# Fitting a helical minibinder to a RimJ/RimL acetyltransferase

The chemical problem at this site was that greasy and acidic side chains lay close together. Leucine, methionine and phenylalanine offered surface to bury, but a binder covering them also had to approach glutamates and aspartates, which are costly to strip of water. The target was a RimJ/RimL family protein N-acetyltransferase from Eubacteriales, and the binder was a 65-residue design with two helices joined by a loop. All structures and outcomes here were computed, and none was tested experimentally.

Target sequence: MKLEKFSDKDKGLYKELVFNEEAMKMNLGRAFTKEEAEMFFQAVLEQNAEEGVLGFYKVCVSDSGEDEFIGMGALNDNEEFGAVEIEYMLLPKFWNRGLGTELAKILIAMSKDSGYERVVAITDPDNTYSKKILAKEGFSLAKEYVNDDGEPAELYMM

Starting binder: MTEDELEDRKERAERLLEELMEELEEDGGLSPRQRRFLYRLILLFYRYSEWLSDRLDRDRRRRAR

Folding the sequences together gives this model.
């Protein structure tokens, strides 16, 4: 599995992911519009131009000597907890194959190699799939809280 | 990028930010994960909008010399 920051050549791959209704339903409740995809990709490129580990990564796996795009990983600063917040999303055809677990391991390793001691992930309490991945990777529930709208959220930390 | 292209992109970014902010403020439609994701998009795009503004200011100062 290979992670590389999105660059200008990767616009089509980014659009494939963010136009996928099923993949985006969990993250936003909808896919991006064409305008959103264009403008956010430029913002991703600008963020990715900064040095360091934080940013947005295209995720590929090797298949017969060719790389196959499977999704995106992101490393973001979480100021509230003094940590790196990991996020990832895969195209639906790659779900339930252990690839999410492998990607989570890589994102954790990248965070620790960059000098961050804490890694966090935030998920909905009823997201059993995400919680299974976090548990396998050695995350534990660090905080249960209620957001400003009164909705429950769970923070996992390692 | 030309000054005209920067100005067009900044205007589009500001409109999109307003739309995303309205979506974040809408009642009851998003889970905590979805709200977090939308909030991160807004932060990313706010920083991008500021980057465009700074670049426009630099280009205008260069032309004024």

Each variant was built on the incumbent, the best design up to that point, and compared with it. Every swap was in the binder.

## 1. p.Arg40Lys

Arg40, on the binder's second helix, formed salt bridges with the target's Glu85 and Glu87 and rested against Asn76 and Glu85. With p.Arg40Lys, the predicted affinity rose, and this variant became the incumbent. Lysine kept the salt bridges but lay against Glu87 instead. Its compact charged tip may have fitted between the carboxylates more easily than arginine's broad guanidinium.

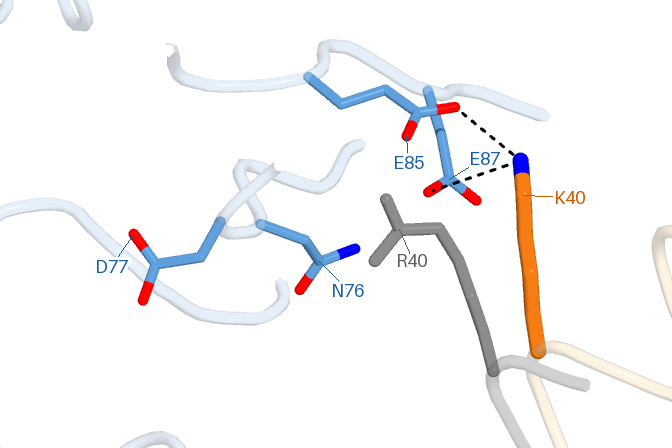
The p.Arg40Lys swap near target Asn76, Glu85 and Glu87, with the old side chain in gray, the new one in orange and target residues in blue. Each close-up shows one of several predicted models, with close polar atoms joined by dashes; a bond that most other predictions lack is treated as absent in the text.

## 2. p.Leu20Ile and p.Tyr48Phe

Leu20, on the first helix, touched the target's Phe40, while Tyr48, on the second, covered its Gln42, Ala43 and Glu46. Swapped into the incumbent, the pair severely impaired predicted binding and was dropped. The complex could not be modelled reliably, leaving no new contacts to interpret. Either the altered branching at position 20 or the missing hydroxyl at 48 could have mattered.

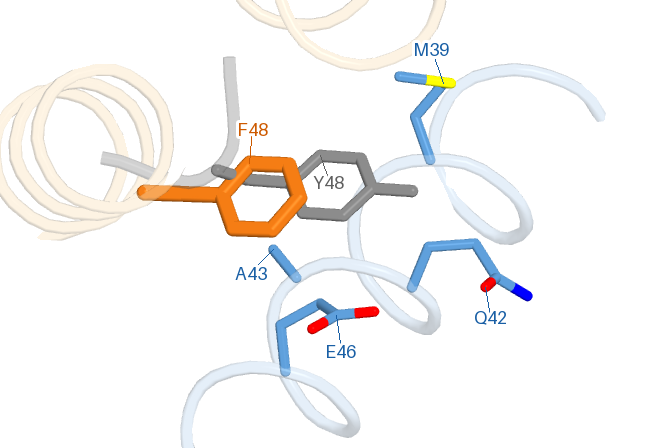
The p.Tyr48Phe swap near target Met39, Gln42, Ala43 and Glu46.

## 3. p.Lys40Tyr

The binder's Lys40 paired with the target's Glu85 and Glu87. The p.Lys40Tyr swap was predicted to weaken binding greatly, so lysine stayed. Tyrosine touched both glutamates and hydrogen-bonded to Glu85, but the salt bridges were gone. A neutral ring was probably poor compensation for covering negative charges.

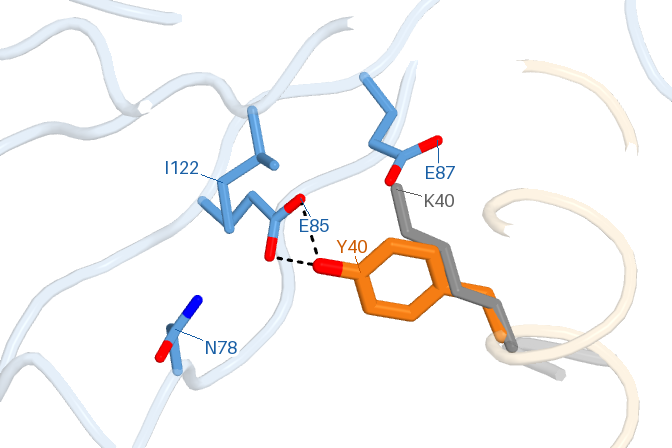
The p.Lys40Tyr swap near target Glu85, Glu87 and Ile122.

## 4. p.Leu20Phe

The binder's Leu20 leaned on the target's Phe40. With p.Leu20Phe, the computed affinity fell, and the incumbent stood. The new ring met the target's Glu36 instead, although binder Leu44 picked up a contact with Phe40. Perhaps the ring was too large for leucine's place and ended up beside a less suitable, acidic neighbour.

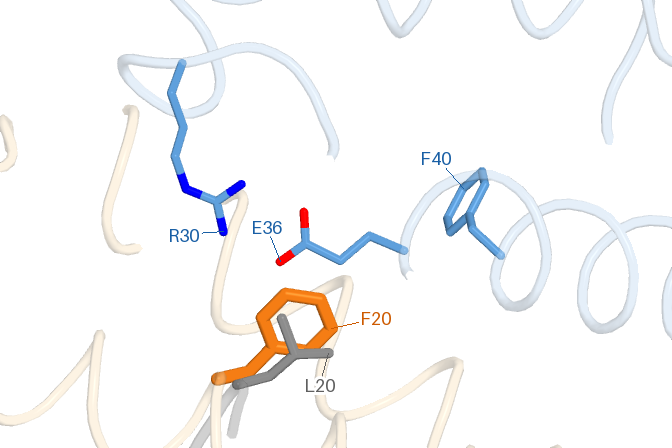
The p.Leu20Phe swap near target Arg30, Glu36 and Phe40.

## 5. p.Arg12Lys and p.Leu41Lys

Arg12, on the first helix, paired with the target's Glu35 and touched Met39. Leu41, on the second, nestled among the target's Leu28, Phe32 and Phe40. Together, these swaps sharply impaired modelled binding and were discarded. Lys12 kept only Met39, with binder Arg15 taking over Glu35, while Lys41 lost Leu28. Burying a charge beside phenylalanines looked costly, but the two effects could not be separated.

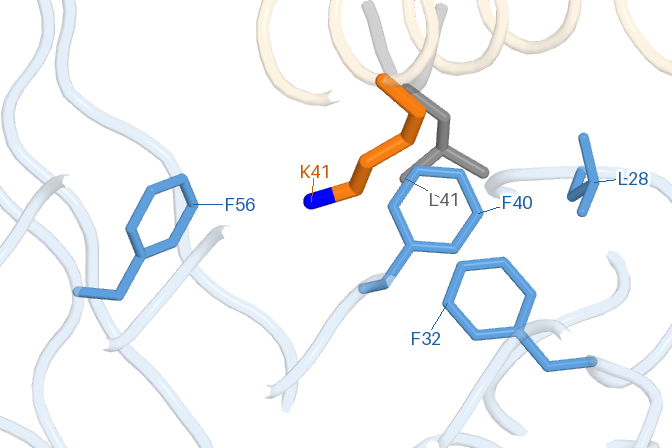
The p.Leu41Lys swap near target Leu28, Phe32 and Phe40.

## 6. p.Leu16Phe and p.Arg36Gln

Leu16, on the first helix, touched the target's Glu36 and Met39. The binder's Arg36, on the second, paired with target Glu85 and lay against Ile122. The combination was predicted to make binding much worse and was not kept. Phe16 additionally reached target Phe40, but Gln36 only grazed Ile122, Thr123 and Tyr145. The salt bridge from binder Arg12 to Glu35 also disappeared. Lost charge pairing, crowding by the ring, or both may have been responsible.

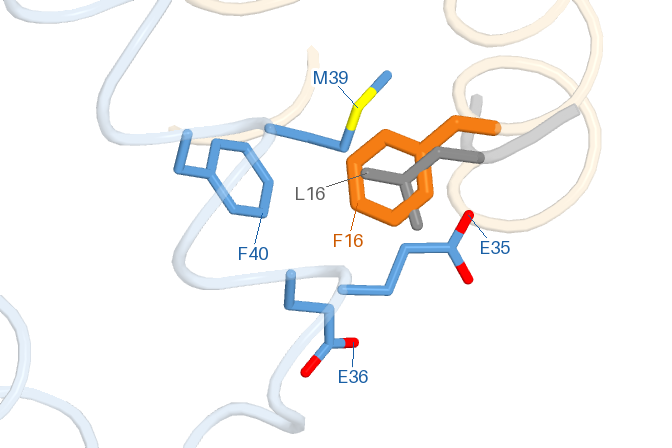
The p.Leu16Phe swap near target Glu35, Glu36, Met39 and Phe40.

## 7. p.Leu44Val and p.Arg62Thr

On the second helix, Leu44 touched the target's Ala43 and Phe56, whereas Arg62 had no lasting target contact. With both swaps, the expected affinity fell, so neither was retained. Val44 touched target Phe40 instead of leucine's partners, binder Leu20 lost Phe40, and Thr62 stayed clear of the target. Valine's shorter reach was a plausible cause, though it was not tested alone.

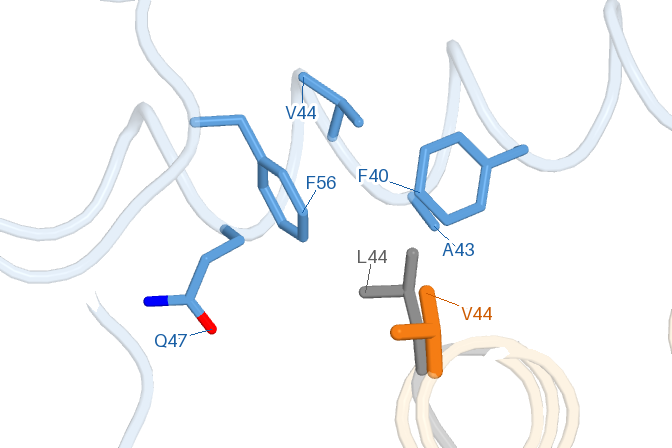
The p.Leu44Val swap near target Phe40, Ala43 and Phe56.

## 8. p.Ser31Thr

Ser31, in the binder's loop, made no persistent target contact in the incumbent. Introducing p.Ser31Thr left predicted binding essentially unaltered, and serine stayed. Threonine found no partner either, so its extra methyl probably had little to do. The salt bridge from binder Arg35 to target Asp149 dropped out at no evident cost.

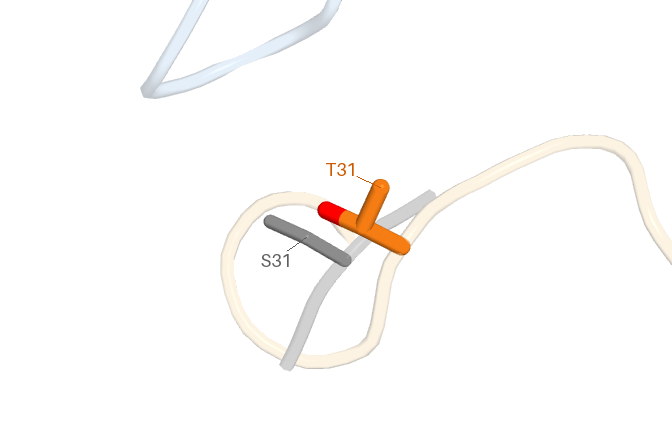
The p.Ser31Thr swap, with no target residue close enough to draw.

## 9. p.Leu41Val

The binder's Leu41 spanned the target's Leu28, Phe32 and Phe40. The p.Leu41Val swap was predicted to impair binding heavily and was rejected. Valine reached only Phe40, and the salt bridges to target Glu35 and Asp149 were lost elsewhere. Since both valine and the earlier lysine missed Leu28, this hollow seemed to need a nonpolar side chain with leucine's reach.

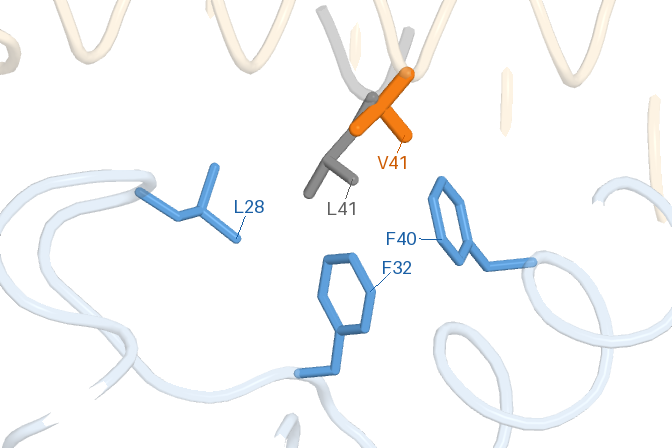
The p.Leu41Val swap near target Leu28, Phe32 and Phe40.

## 10. p.Leu44Ile

The binder's Leu44 rested on the target's Ala43 and Phe56. With p.Leu44Ile, the modelled affinity fell, and leucine remained. Like valine, isoleucine traded those partners for target Phe40, which binder Leu20 again lost. Binder Arg36 also let go of Glu85 and Ile122. As isoleucine and leucine are isomers, shape was the likely issue: isoleucine and valine both branch next to the backbone, placing their bulk differently.

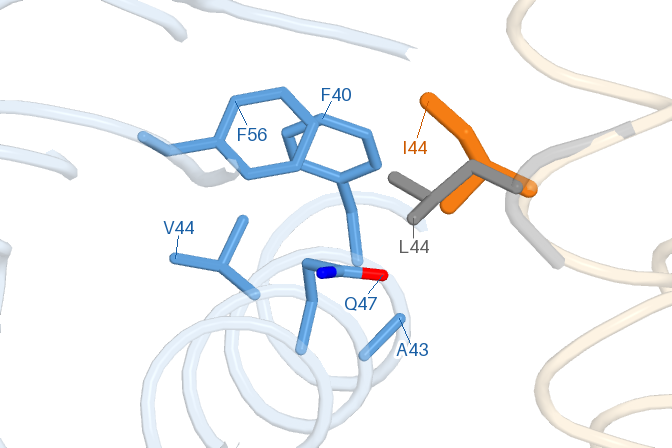
The p.Leu44Ile swap near target Phe40, Ala43 and Phe56.

## 11. p.Arg12Glu

The binder's Arg12 formed a salt bridge with the target's Glu35 and lay along Met39. Swapped into the incumbent, p.Arg12Glu strongly impaired computed binding and was set aside. Glutamate still touched Met39, but the bridge vanished, as did a hydrogen bond from binder Arg9 to target Gln42. The charge reversal probably replaced attraction to this acidic helix with repulsion.

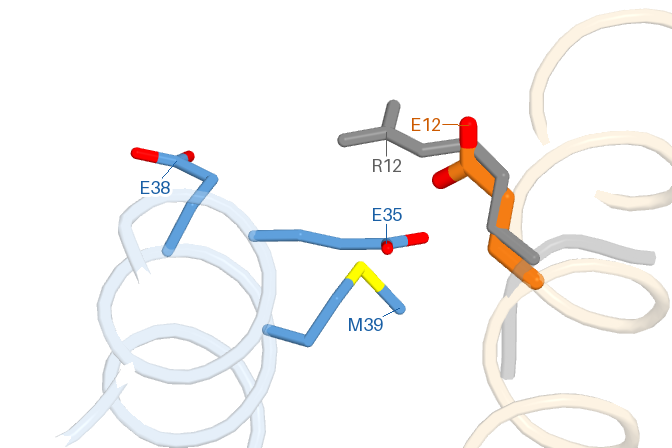
The p.Arg12Glu swap near target Glu35, Glu38 and Met39.

## 12. p.Arg33His and p.Tyr39Arg

Early in the binder's second helix, Arg33 lay against the target's Asp124, while Tyr39 had no consistent partner. The pair was predicted to improve binding, and both swaps entered the incumbent. His33 touched target Met26 and hydrogen-bonded to Asn27, and Arg39 formed a salt bridge with target Asp149. A compact polar ring and a new charge beside an acidic loop were both plausible benefits, but neither could be credited alone.

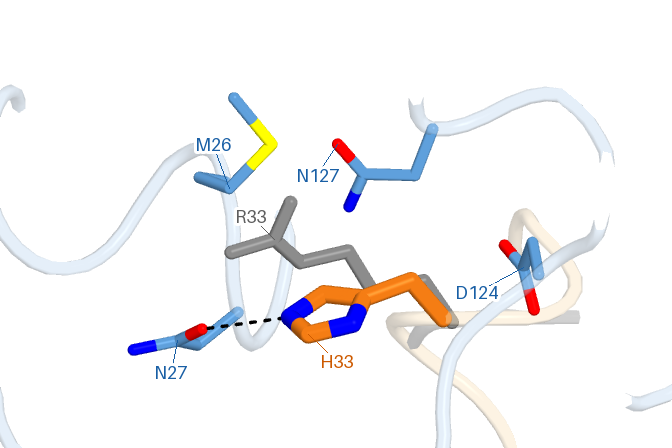
The p.Arg33His swap near target Met26, Asn27 and Asp124.

## 13. p.Phe37Tyr

Phe37, on the second helix, covered the target's Asn27 and Leu28. With p.Phe37Tyr, the predicted affinity stayed about where it was, and phenylalanine was retained. Tyrosine touched the same residues without adding a hydrogen bond, suggesting that the ring did the work and the hydroxyl was merely tolerated.

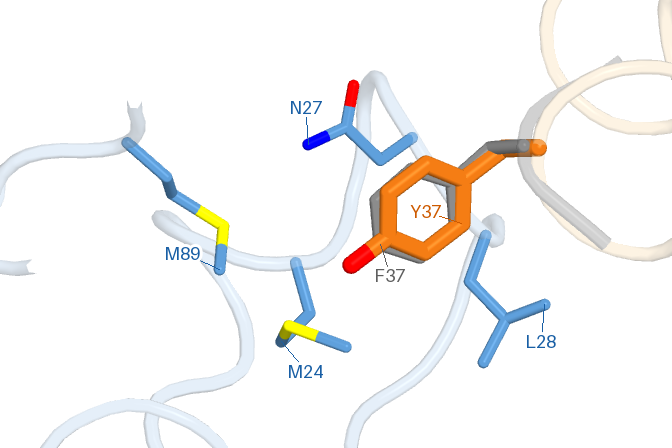
The p.Phe37Tyr swap near target Met24, Asn27 and Leu28.

## 14. p.Tyr48Arg

The binder's Tyr48 lay across the target's Gln42, Ala43 and Glu46. Introducing p.Tyr48Arg badly impaired modelled binding, so the incumbent stood. Arginine gained a salt bridge to Glu46 and touched Met39 and Gln42, but lost Ala43. Binder Arg9 also lost Gln42, and Arg12 lost Met39. The new charge pair apparently could not replace the fit of tyrosine against this helix.

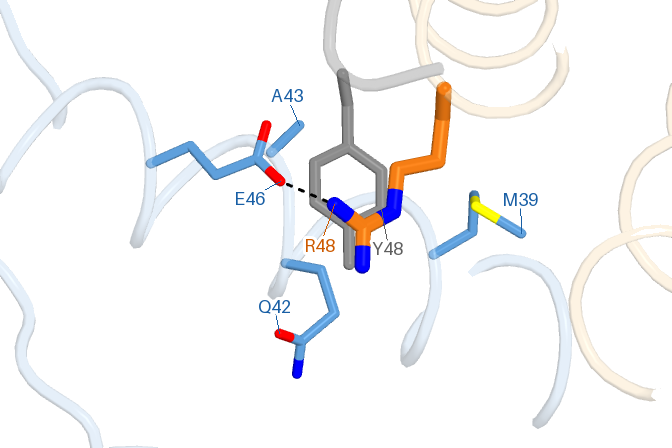
The p.Tyr48Arg swap near target Met39, Gln42, Ala43 and Glu46.

## 15. p.Leu38Phe

Leu38, on the second helix, touched the target's Leu28. The p.Leu38Phe swap was expected to weaken binding and was not carried forward. The ring still met Leu28, but binder Gln34 and Leu41 no longer did. The extra bulk may have crowded these neighbours away from their shared partner.

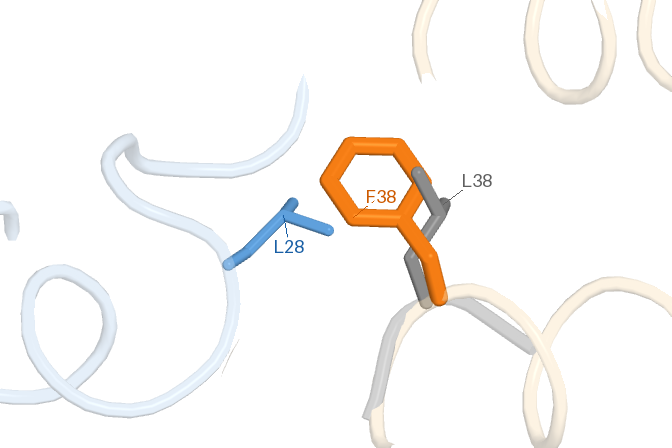
The p.Leu38Phe swap beside target Leu28.

## 16. p.Phe45Leu

Phe45, on the second helix, contacted the target's Met39, Phe40 and Ala43. With p.Phe45Leu, the computed affinity rose, giving a new incumbent. Leucine itself kept only Phe40, but binder Arg9, Ala13 and Tyr48 all gained contact with Met39. The smaller side chain may have let both binder helices settle more closely around that methionine.

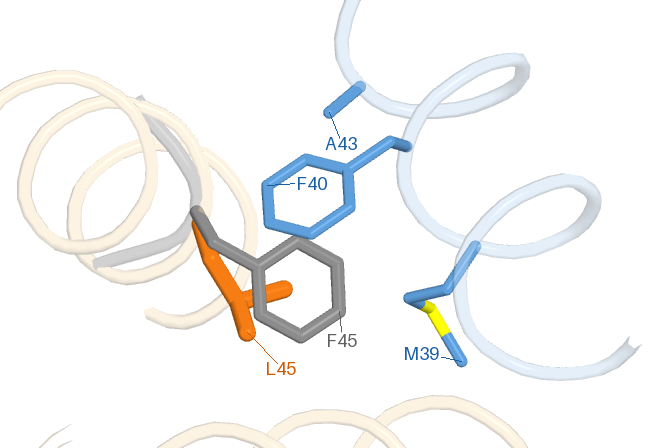
The p.Phe45Leu swap near target Met39, Phe40 and Ala43.

## 17. p.Arg9Leu

Arg9, on the first helix, touched the target's Met39 and Gln42 and hydrogen-bonded to the latter. Swapped into the incumbent, p.Arg9Leu made no clear difference to predicted binding, and arginine stayed. Leucine kept only Met39, which binder Ala13 lost. The hydrogen bond was perhaps worth little because water could serve the same purpose.

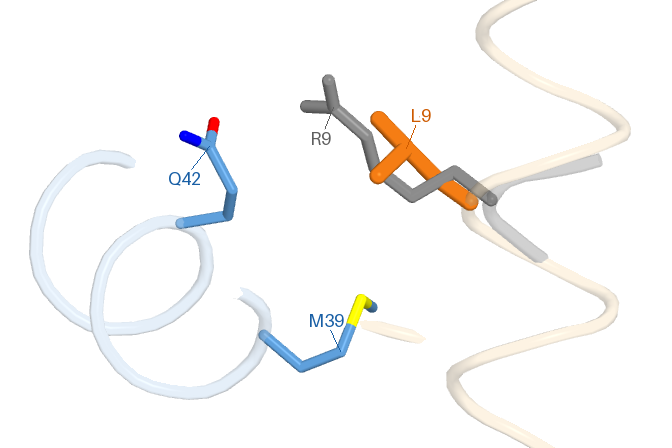
The p.Arg9Leu swap near target Met39 and Gln42.

## 18. p.Leu16Val and p.Arg58Glu

The binder's Leu16 touched the target's Glu36 and Met39, while Arg58, far along the second helix, had no regular partner. The pair was predicted to leave binding much the same and was not adopted. Val16 touched target Glu35 and Glu36, and Glu58 stayed out of contact. Binder Arg9, Ala13 and Tyr48 lost Met39 while Leu45 gained it. The contacts did not explain why this reshuffle cost so little.

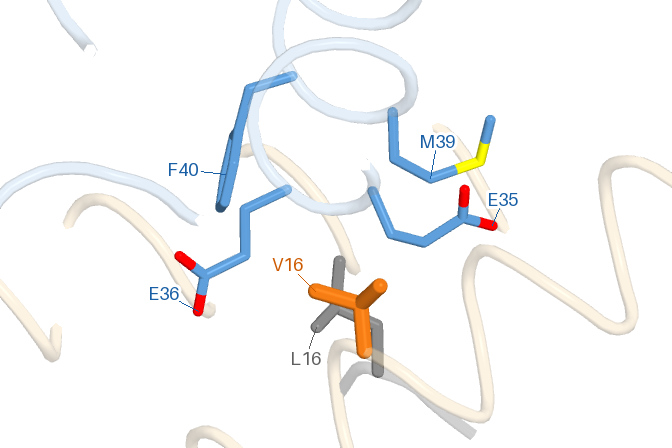
The p.Leu16Val swap near target Glu35, Glu36, Met39 and Phe40.

## 19. p.Arg9Gln

The binder's Arg9 still rested on target Met39 and hydrogen-bonded to Gln42. With p.Arg9Gln, the modelled affinity hardly moved, and the incumbent was kept. Glutamine touched only Met39, while binder Leu45 also reached that residue and His33 gained a backbone hydrogen bond with target Asp124. Together with the leucine variant, this suggested that position 9 needed neither its charge nor Gln42.

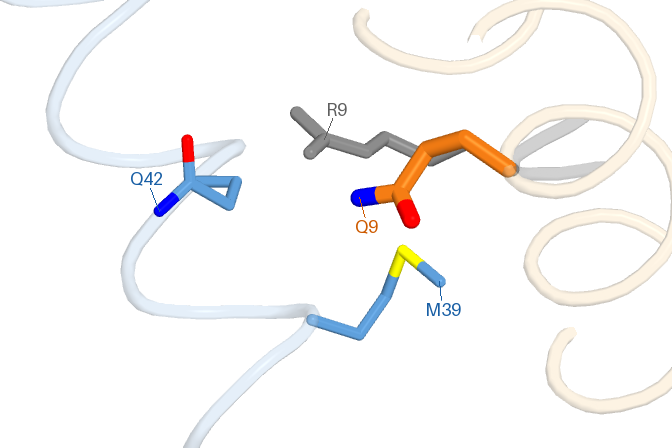
The p.Arg9Gln swap near target Met39 and Gln42.

## What this target wanted from a binder

The best design carried p.Arg33His, p.Tyr39Arg, p.Arg40Lys and p.Phe45Leu. It was predicted to bind far better than the starting design, and its interface was modelled with confidence.

Final binder: MTEDELEDRKERAERLLEELMEELEEDGGLSPHQRRFLRKLILLLYRYSEWLSDRLDRDRRRRAR

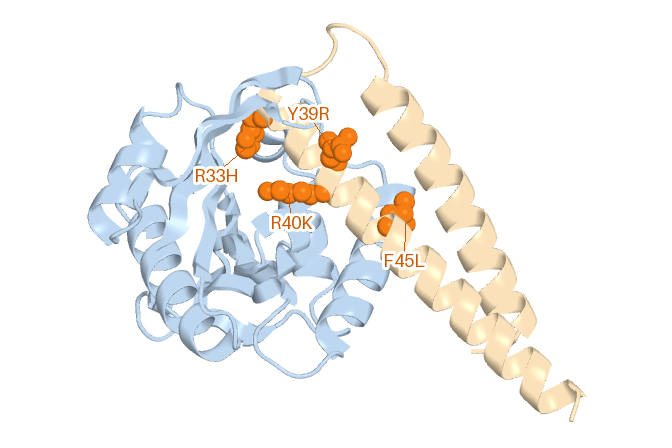
The final complex, with the target in pale blue, the binder in pale orange and side chains that differ from the start as orange spheres.

The predictions favored a closely fitted nonpolar core. Binder Leu41 spanned target Leu28, Phe32 and Phe40, while Leu44 reached Phe40, Ala43 and Phe56. Leucine was also preferred to phenylalanine at binder positions 20, 38 and 45. Tyr48 suited the target helix from Met39 to Glu46, and either phenylalanine or tyrosine served at position 37, against target Asn27 and Leu28.

Around that core, they favored positive charges facing the target's acids: binder Arg12 at Glu35, and Lys40 at Glu85 and Glu87. Binder Arg39, which finally paired with Asp148 and Asp149, and His33, bonded to Asn27, were supported only as a pair. Positions 9 and 31 tolerated the swaps tried.

The predictions argued against valine at binder position 41, isoleucine or valine at 44, phenylalanine at 20 or 38, an acid at 12 and a neutral ring at 40. They also disfavored arginine at 48, where gaining a salt bridge did not make up for losing tyrosine.